What an antibody needs to hold a recombinase-family surface

What does the antibody cover on this target? It sits on a recombinase-family protein from Enterobacteriaceae, over a patch where strands, a helix and their connecting loops meet. The patch mixes greasy side chains with many acidic ones and a few basic ones. Everything said here about structure and binding comes from computation; nothing was measured. The sequence shown may be only one domain of the protein.

Target sequence: MGTFGYVRVSSKDQKESRQIEALETLVDEILIDKASGKNADRPALKELMSKVRSGDTVRVKSVDRLARNTRDLLGILDELTTKGVRVEFIDNHMTFDDSPTSKFITTML

Starting antibody, heavy-chain variable domain then light-chain variable domain: VH: EVQLQQSGPELVKPGASVKISCKASGYTYTNYSMHWVKQSHGKSLEWVGYTIFVVDFAGYNQKFKSKATLTLDNSSRTAYMELRSLTSEDSAVYYCVRYDRKYRSKARFYWGQGTTLTVSS VL: DIKMTQSPSSMYASLGERVTITCKASQGIGDGLSWFQQKPGKSPKTLIYRASNLKDGVPSRFSGSGSGQDYSLTISSLEYEDMGIYYCLQNKYKPLTFGAGTKLELK

A model of the two together, with the target as the first chain:
């Protein structure tokens, strides 16, 4: 069972650096995507989605750091929770898993 | 396998600065951090700080925050540590250490060969 | 800062002897514990990662155990090339902290 962090950064500012450092203390492995101007590539997210197993946990600072829009978010959450992966959004105080309550909330979104 | 090649020994005067380099070669995995470790008198190991590949980030041991500046050139896969306002207490062997941040990996630390710094008037 | 208390600081042992070196963390670090061997004039080499996993190429006489705060490195049957200084490192929390080292010498 592993705990994985995901971060997408758009700048070099110290605020984002502190967020990376803080998340590292909460996870076993952190994966980082570099947001570039027009490029929407997320190779670290793709790696994360492919390597996590049932019983793993994914931690993200906030919802906007994981997904570009609501449809993208629902797709990522469905894939992870169907695999038996727990997803936690630290700043939003939200957790998603394969429980009936979590699946109901995901469906309503 | 990952190989780390550090710059050669340095003999410097008190008050000067020095910049030590550490070049990574071999294995192309990119989810890693580069750490720096000070070894005094062949015994005591102290963590200086680290940089993360891909982003312009450095984290420091508070003890070394006023002494060291850490940078990483992602394109050349070369890490740098600058030590400033040198005193005899800075005389030590300095190691770069690559840490692959894979949870399910067999080997997580790769050490450079060390760089001897001697601060002498 | 997490203090790593490593014991003993030095020891003498005979060829073929079972050797145990310990590290105690001042708080829980899970499996964030590694063991290194350093020979004179050389850089440290990784022996054990994540508390109990043997690095490829390290002889099977080396083993690591422990969790939480208490960790051990064991050499089941000491060989001549095992002389050197052994260190533990915790990398669960920043700053990373090392044990003070154990110098292992042959009788």
């Amino acid at each position: 069972m592993g705990t994985f962090g995901y971060v997408r950064v758009s700048s070099k500012d110290q605020k984002e650096s502190r967020q990376i450092e803080a998340l590292e203390t909460l996870v076993d492995e952190i994966l980082i995507d570099k947001a570039s101007g027009k490029n929407a590539d997320r190779p670290a997210l793709k790696e994360l989605m492919s390597k996590v197993r049932s019983g793993d946990t994914v931690r993200v600072k906030s919802v906007d750091r994981l997904a570009r829009n609501t449809r993208d978010l629902l797709g990522i959450l469905d894939e992870l929770t169907t695999k038996g992966v727990r997803v936690e959004f630290i700043d939003n105080h939200m957790t998603f898993d394969d429980s009936p309550t979590s699946k109901f909330i995901t469906t309503m979104l | 396998e990952v190989q780390l090649q550090q710059s050669g020994p340095e003999l410097v005067k008190p008050g000067a600065s020095v910049k030590i380099s550490c070049k990574a070669s071999g294995y192309t995995y990119t989810n890693y951090s580069m750490h720096w470790v000070k070894q005094s008198h062949g015994k005591s190991l102290e963590w200086v700080g680290y940089t993360i590949f891909v982003v312009d980030f450095a984290g420091y041991n508070q003890k070394f925050k006023s002494k060291a500046t850490l940078t990483l050139d992602n394109s050349s896969r070369t890490a740098y540590m600058e030590l400033r306002s040198l005193t005899s207490e800075d005389s030590a062997v300095y190691y770069c250490v690559r840490y692959d941040r894979k949870y399910r990996s067999k080997a997580r630390f790769y050490w450079g060969q060390g760089t001897t710094l001697t601060v002498s008037s | 800062d997490i203090k790593m208390t490593q014991s003993p600081s030095s020891m003498y042992a005979s060829l073929g002897e079972r050797v145990t070196i310990t590290c105690k963390a001042s708080q829980g670090i899970g499996d964030g514990l590694s063991w290194f061997q350093q020979k004179p004039g050389k850089s440290p080499k990784t022996l054990i990662y994540r508390a109990s996993n043997l690095k490829d190429g390290v002889p099977s006489r080396f083993s690591g155990s422990g969790s939480g705060q208490d960790y051990s490195l064991t050499i089941s049957s000491l060989e001549y090339e095992d002389m050197g200084i052994y260190y533990c490192l915790q990398n669960k929390y920043k700053p990373l902290t090392f044990g003070a080292g154990t110098k292992l010498e042959l009788k």

Residues are numbered sequentially along each chain, not by an antibody numbering scheme. At the start, the heavy chain does most of the touching. Its second CDR loop lies over the target's Val9, Ser17, Glu21, Glu24, Ile32 and Lys34, while its third reaches Met1, Gly2, Phe4, Asp28 and Arg53. The light chain adds a salt bridge from Lys94 to the target's Glu24. Each step below mutates the working design, meaning the best one so far.

1. What follows from heavy-chain Val55Ile together with heavy-chain Arg104Gly? Val55 packs against the target's Val9, while Arg104 lies along the target's Arg53 and forms a salt bridge with its Asp56. The pair is far less likely to bind, by the model, and the working design stays as it was. The antibody is no longer placed with confidence, so there are no new contacts to read. Glycine has no charged side chain to pair with Asp56, which may be part of the loss, but the two mutations cannot be separated.

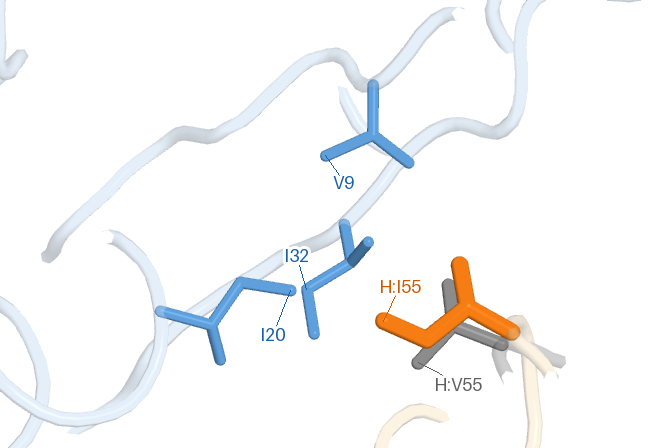
Heavy-chain Val55Ile with the target's Val9, Ile20 and Ile32; the old side chain is gray, the new one orange and the target's residues blue. In every panel, a dashed line is a polar contact in that particular model; the text counts only contacts that most of the models share.

2. And if heavy-chain Tyr29Gln, Val55Ile and Tyr103Thr are made at once? Tyr29 only grazes the target's Glu29 and Glu47, and Val55 packs on Val9. Tyr103 does more: it packs on Met1, Gly2, Phe4 and Asp28, its side chain hydrogen-bonds to the backbone of Met1, and its own backbone bonds to Glu29. Predicted affinity falls sharply, and none of the three is kept. The model again gives no reliable placement. Threonine is much smaller than tyrosine and not aromatic, so it probably fills the space near Phe4 poorly, though the other two changes may share the blame.

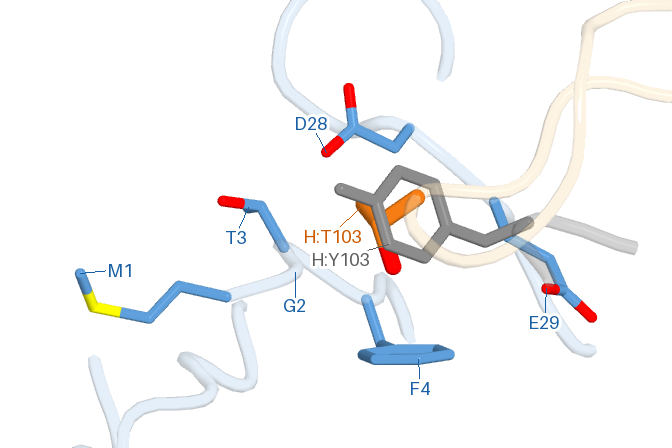
Heavy-chain Tyr103Thr with the target's Met1, Gly2, Thr3, Phe4, Asp28 and Glu29.

3. What do heavy-chain Ile52Tyr and Tyr103Phe do together? Ile52 packs on the target's Ile32, and Tyr103 has the contacts just described. Predicted affinity rises, and both mutations enter the working design. Tyr52 now packs on Ile20, Glu24, Ile30 and Ile32 and hydrogen-bonds to Glu24. Phe103 keeps the packing and the backbone bond to Glu29 but gives up the side-chain bond to Met1. Nearby, heavy-chain Asn31 moves its hydrogen bond from the backbone of Ile30 to that of Ile32. The larger, partly polar tyrosine probably suits a spot that is both greasy and acidic, yet the pair was tested only as a pair.

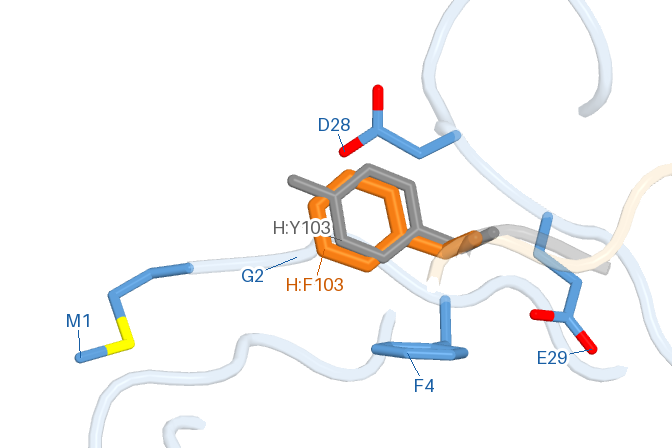
Heavy-chain Tyr103Phe with the target's Met1, Gly2, Phe4, Asp28 and Glu29.

4. How does the working design take heavy-chain Phe103Val with Arg104Leu? Phe103 packs on the target's Met1, Gly2, Phe4 and Asp28; Arg104 still packs on Arg53 and pairs with Asp56. The double mutant is far less likely to bind, by the model, and is set aside. Its placement is too uncertain to show what replaces the old contacts. Valine is smaller than phenylalanine and leucine carries no charge, so either loss could matter.

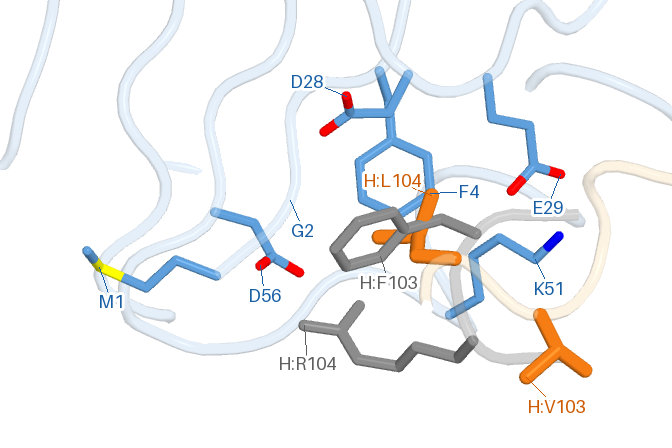
Heavy-chain Phe103Val and Arg104Leu with the target's Met1, Gly2, Phe4, Asp28, Glu29, Lys51 and Asp56.

5. What does heavy-chain Arg101Tyr do on its own? In the working design, Arg101 hydrogen-bonds to the backbone of the target's Glu24, Val27 and Asp28 and packs on Glu29. With tyrosine there, predicted affinity drops steeply, and arginine stays. No dependable pose remains. Because this mutation stands alone, the loss belongs to it: tyrosine lacks arginine's positive charge, which likely helps beside so many acidic residues.

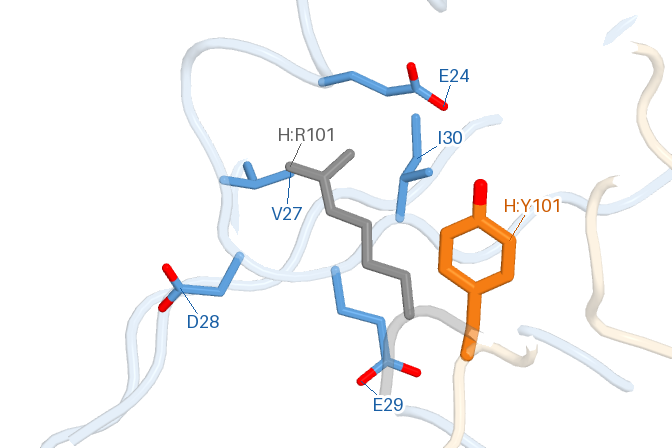
Heavy-chain Arg101Tyr with the target's Glu24, Val27, Asp28, Glu29 and Ile30.

6. Does lengthening an acid matter, as in heavy-chain Asp56Glu? Asp56 has no steady contact with the target in the working design. Predicted affinity is essentially unchanged, and the mutation is not carried forward. Glu56 does pack on the target's Lys12 and form a salt bridge with it, while heavy-chain Lys102 comes close to Lys51, a pairing of like charges. That unfavorable approach may offset the new salt bridge.

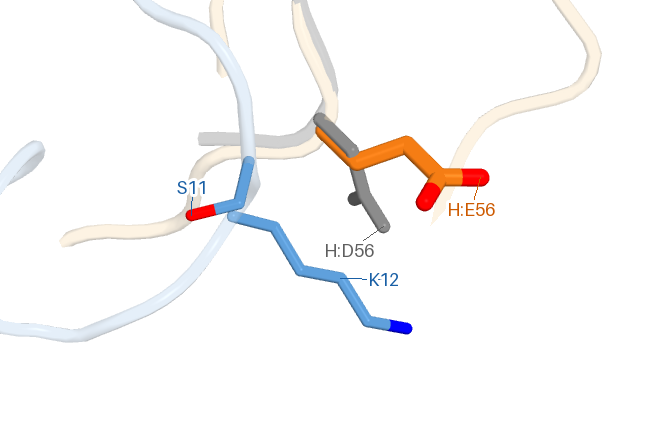
Heavy-chain Asp56Glu with the target's Ser11 and Lys12.

7. What is light-chain Tyr93 worth, if it becomes serine? Tyr93 packs on the target's Thr25. By the model, the Tyr93Ser antibody is about as likely to bind as before, and the working design keeps its tyrosine. Ser93 makes no lasting contact, and heavy-chain Lys102 again nears the target's Lys51. Packing on one small residue probably contributes little here.

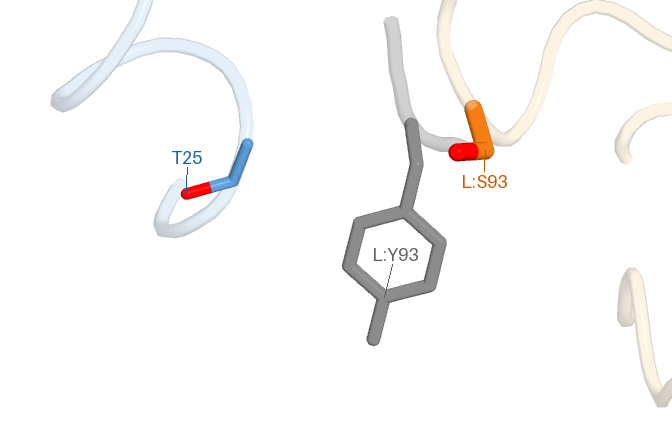
Light-chain Tyr93Ser with the target's Thr25.

8. What comes of heavy-chain Tyr52Leu alongside Ser105Asn? Tyr52 packs on the target's Ile20, Glu24, Ile30 and Ile32 and hydrogen-bonds to Glu24, whereas Ser105 has no steady contact. Predicted affinity falls a long way, and neither mutation is retained. The pose is lost too. Leucine cannot replace tyrosine's hydrogen bond, a plausible cost, but isoleucine was tolerated at this position in the starting antibody, so Ser105Asn cannot be ruled out as the culprit.

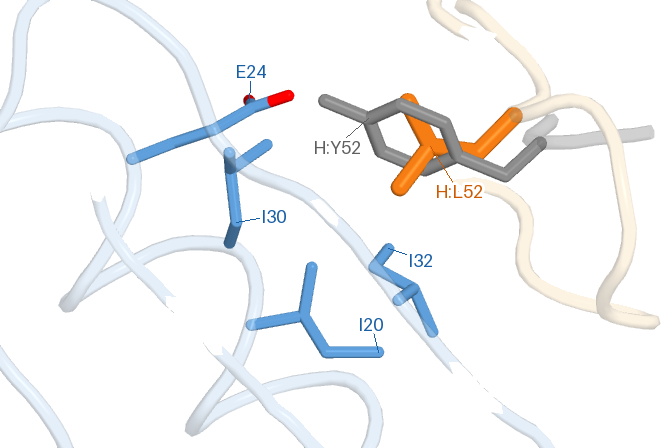
Heavy-chain Tyr52Leu with the target's Ile20, Glu24, Ile30 and Ile32.

9. What changes when heavy-chain Lys102 becomes arginine? The lysine only brushes the target's Glu29. With Lys102Arg alone, the antibody is more likely to bind, by the model, and the mutation joins the working design. Arg102 now packs on Glu29. On the light chain, Lys92 gains a hydrogen bond to the backbone of Thr25, while Asp31 comes near Asp28, which has the same charge. Arginine keeps the positive charge and is larger, which probably gives it a better hold on the acidic Glu29.

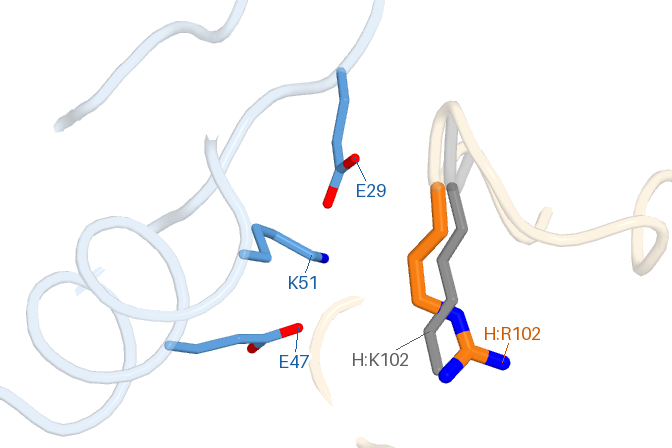
Heavy-chain Lys102Arg with the target's Glu29, Glu47 and Lys51.

10. How do heavy-chain Asp56Glu, Ala107Glu and Arg108Ser fare as a group? Asp56 now packs on the target's Ser11; Ala107 and Arg108 touch nothing steadily. Predicted affinity falls, and the working design is unchanged. Glu56 forms a salt bridge with Lys12, but Arg102 leaves Glu29 for a salt bridge with Glu47, close to the like-charged Lys51. Glu107 and Ser108 remain out of contact. Together the last two mutations make the antibody more negative, which may be unhelpful against an acidic patch, though the contacts do not settle it.

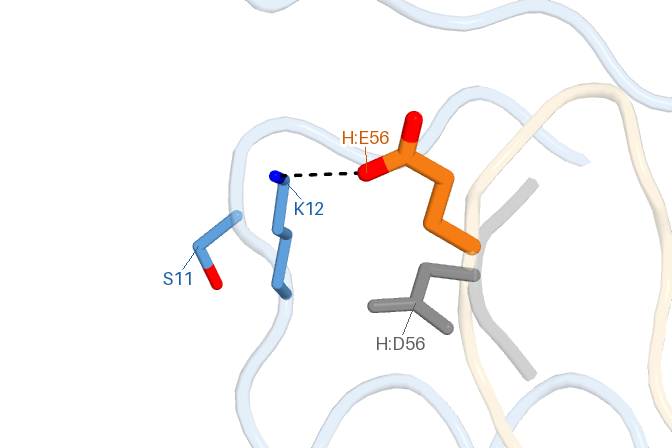
Heavy-chain Asp56Glu with the target's Ser11 and Lys12.

11. What if heavy-chain Phe103Arg is paired with light-chain Lys92Tyr? Phe103 packs on the target's Met1, Gly2, Phe4 and Asp28, and Lys92 hydrogen-bonds to the backbone of Thr25. The result is far less likely to bind, by the model, and both original residues stay. No trustworthy contacts can be listed for the variant. A charged side chain probably fits badly against Met1 and Phe4, though losing Lys92 could also contribute.

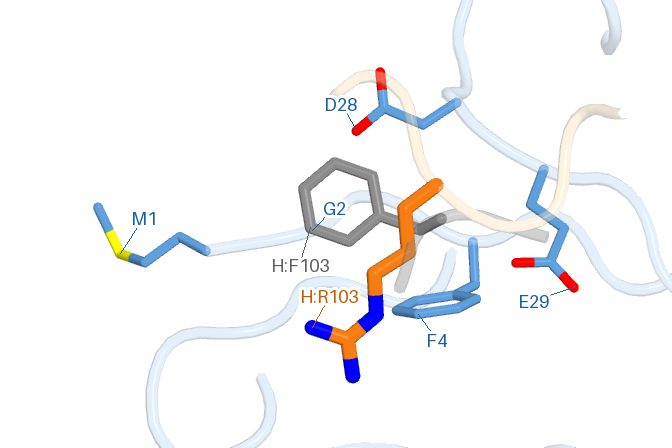
Heavy-chain Phe103Arg with the target's Met1, Gly2, Phe4, Asp28 and Glu29.

12. What happens with heavy-chain Tyr52Ser and Gly59Leu? Tyr52 packs on the target's Ile20, Ile30 and Ile32 and hydrogen-bonds to Glu24; Gly59 merely skims Glu21. A large fall in predicted affinity follows, and the mutations are dropped. The variant has no settled position on the target. Serine is far too small to cover three isoleucines as tyrosine does, a likely cost, although the bulkier Leu59 may do harm as well.

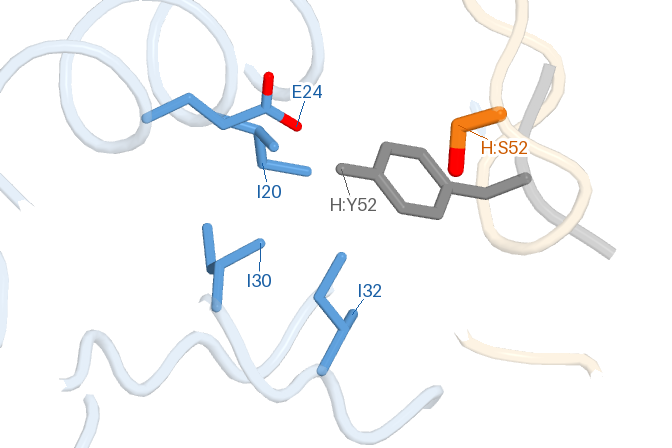
Heavy-chain Tyr52Ser with the target's Ile20, Glu24, Ile30 and Ile32.

13. And heavy-chain Val54Ile and Arg104Gly, with light-chain Tyr93Phe? Val54 packs on the target's Ile32, Arg104 packs on Arg53 and pairs with Asp56, and Tyr93 packs on Thr25. By the model, this trio is far less likely to bind, so the working design stands. Once more the interface cannot be read. The loss of Arg104's charge is a reasonable suspect, but not a proven one in a triple mutant.

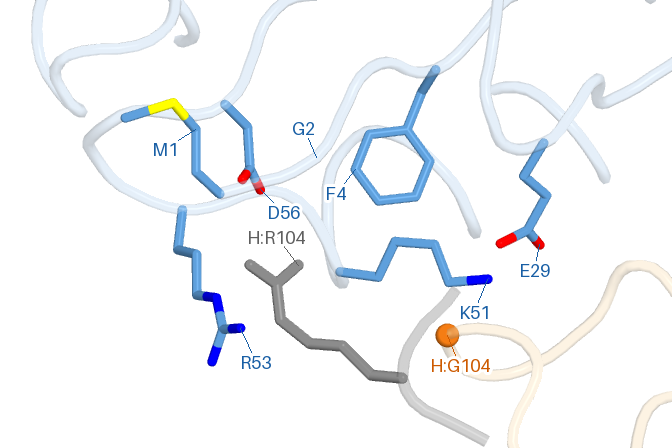
Heavy-chain Arg104Gly with the target's Met1, Gly2, Phe4, Glu29, Lys51, Arg53 and Asp56.

14. What do heavy-chain Phe53Pro and Asp56Glu do with light-chain Asn91His? Phe53 and Asn91 have no steady contact, and Asp56 packs on the target's Ser11. Predicted affinity rises, and all three mutations are carried forward. Pro53 and His91 still touch nothing steadily, and Glu56 just grazes Ser11. Elsewhere, heavy-chain Tyr29 now packs on Glu47 and hydrogen-bonds to it, while light-chain Lys92 loses its bond to Thr25. The contacts at the mutated positions do not explain the gain, and no single mutation can claim it.

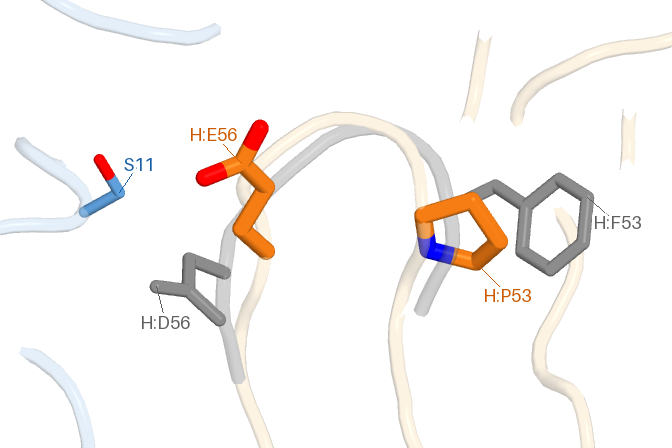
Heavy-chain Asp56Glu and Phe53Pro with the target's Ser11.

15. Can the working design absorb heavy-chain Tyr29Phe, Val55Pro and Phe103Arg? Tyr29 packs on and hydrogen-bonds to the target's Glu47, Val55 packs on Val9, Ile32 and Lys34, and Phe103 holds its place by Met1 and Phe4. Predicted affinity plunges, and all three are rejected. The model finds no convincing pose. Placing arginine's charge in Phe103's greasy surroundings is a likely problem, but the other two positions also had contacts to lose.

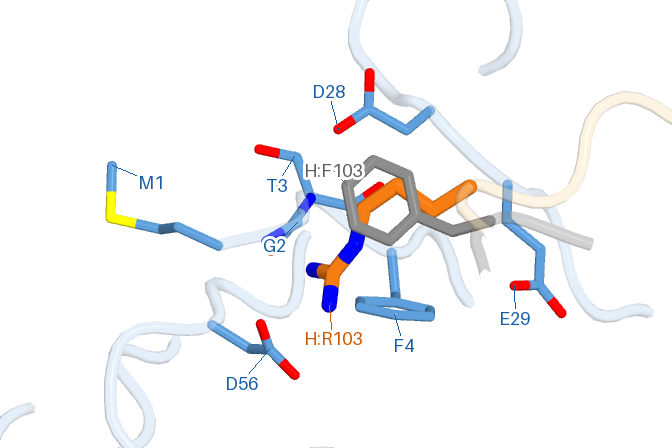
Heavy-chain Phe103Arg, laid onto the earlier design's pose, with the target's Met1, Gly2, Thr3, Phe4, Asp28, Glu29 and Asp56.

16. What about heavy-chain Glu56Thr with Phe103Asn? Glu56 hardly meets the target's Ser11, while Phe103 packs on Met1, Gly2, Phe4 and Asp28. The pair is much less likely to bind, by the model, and the working design is kept. Where the variant would sit is unclear. Asparagine is polar and smaller than phenylalanine, so it probably makes a poor substitute beside Phe4.

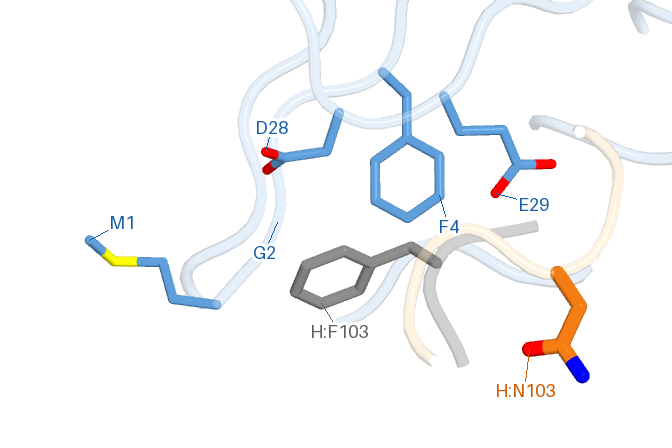
Heavy-chain Phe103Asn, laid onto the earlier design's pose, with the target's Met1, Gly2, Phe4, Asp28 and Glu29.

17. How does heavy-chain Val55Leu combine with Phe103Val? Val55 packs on the target's Val9, Ile32 and Lys34, and Phe103 on Met1, Gly2, Phe4 and Asp28. Predicted affinity falls, though less severely than in the steps where the pose is lost, and neither mutation is kept. Leu55 still packs on Val9 and Ile32 but not Lys34. Val103 keeps Gly2, Phe4 and the backbone bond to Glu29, yet loses Met1 and Asp28. Heavy-chain Tyr50 also shifts its hydrogen bond from Glu24 to Glu21. The smaller valine probably covers too little, with Val55Leu a possible partner in the loss.

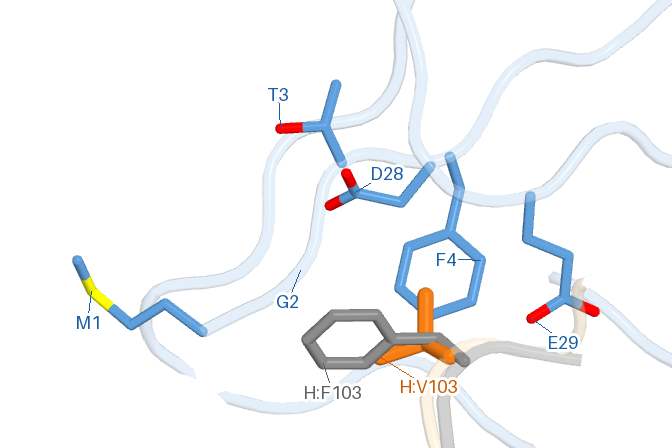
Heavy-chain Phe103Val with the target's Met1, Gly2, Thr3, Phe4, Asp28 and Glu29.

18. What results from heavy-chain Glu56Trp and Arg101Ser? Glu56 barely reaches the target's Ser11, while Arg101 hydrogen-bonds to the backbone of Glu24, Val27 and Asp28 and packs on Glu29. The double mutant is far less likely to bind, by the model, and the working design remains in place. No new contacts can be trusted. Serine, like the tyrosine tried earlier, lacks arginine's positive charge, so that loss is a likely cause, with Trp56 not excluded.

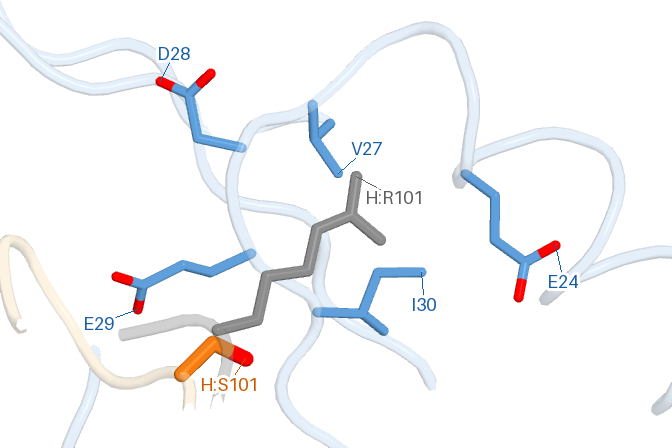
Heavy-chain Arg101Ser with the target's Glu24, Val27, Asp28, Glu29 and Ile30.

Which design comes out best overall? It is the one reached at step 14, with heavy-chain Ile52Tyr, Phe53Pro, Asp56Glu, Lys102Arg and Tyr103Phe and light-chain Asn91His. By the model it is far more likely to bind than the starting antibody, and its predicted interface carries moderate confidence.

Best design, heavy-chain variable domain then light-chain variable domain: VH: EVQLQQSGPELVKPGASVKISCKASGYTYTNYSMHWVKQSHGKSLEWVGYTYPVVEFAGYNQKFKSKATLTLDNSSRTAYMELRSLTSEDSAVYYCVRYDRRFRSKARFYWGQGTTLTVSS VL: DIKMTQSPSSMYASLGERVTITCKASQGIGDGLSWFQQKPGKSPKTLIYRASNLKDGVPSRFSGSGSGQDYSLTISSLEYEDMGIYYCLQHKYKPLTFGAGTKLELK

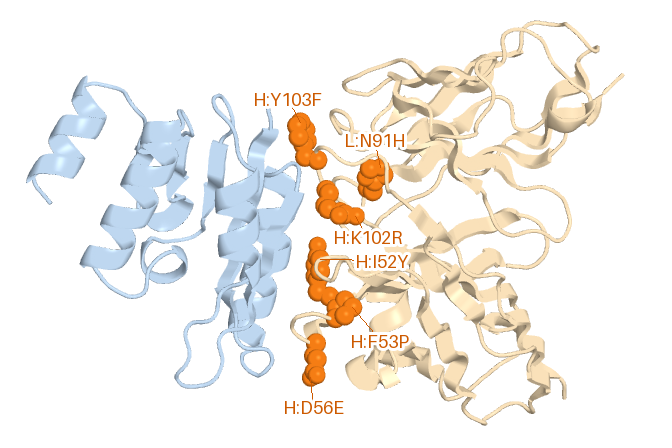
The whole final complex, with the target in pale blue, the antibody in pale orange and the side chains that differ from the start as orange spheres.

What, then, does this target want from a binder? The predictions favor a heavy chain that pairs greasy contacts with positive charge. The clearest lessons come from mutations tested alone: arginine at heavy-chain 101, beside the target's Glu24, Asp28 and Glu29, is worth keeping, and arginine is favored over lysine at 102, against Glu29. At 103, a large aromatic is favored next to Met1 and Phe4. Threonine, valine, asparagine and arginine all fared worse there, though always alongside other mutations. Tyrosine at 52 looks well suited to the isoleucines and Glu24, again on evidence from combined changes.

Arg104, which pairs with the target's Asp56, is best left alone, since every design that lost it fared far worse, always in company. Valine at 55 is the cautious choice near Val9, as no replacement came out ahead, but none was tried by itself. Heavy-chain 56 and light-chain 93 look more forgiving: Asp56Glu and Tyr93Ser each made little difference alone. What the predictions advise against is giving up positive charge beside the acidic residues, or putting a small, polar or charged side chain where Phe103 sits.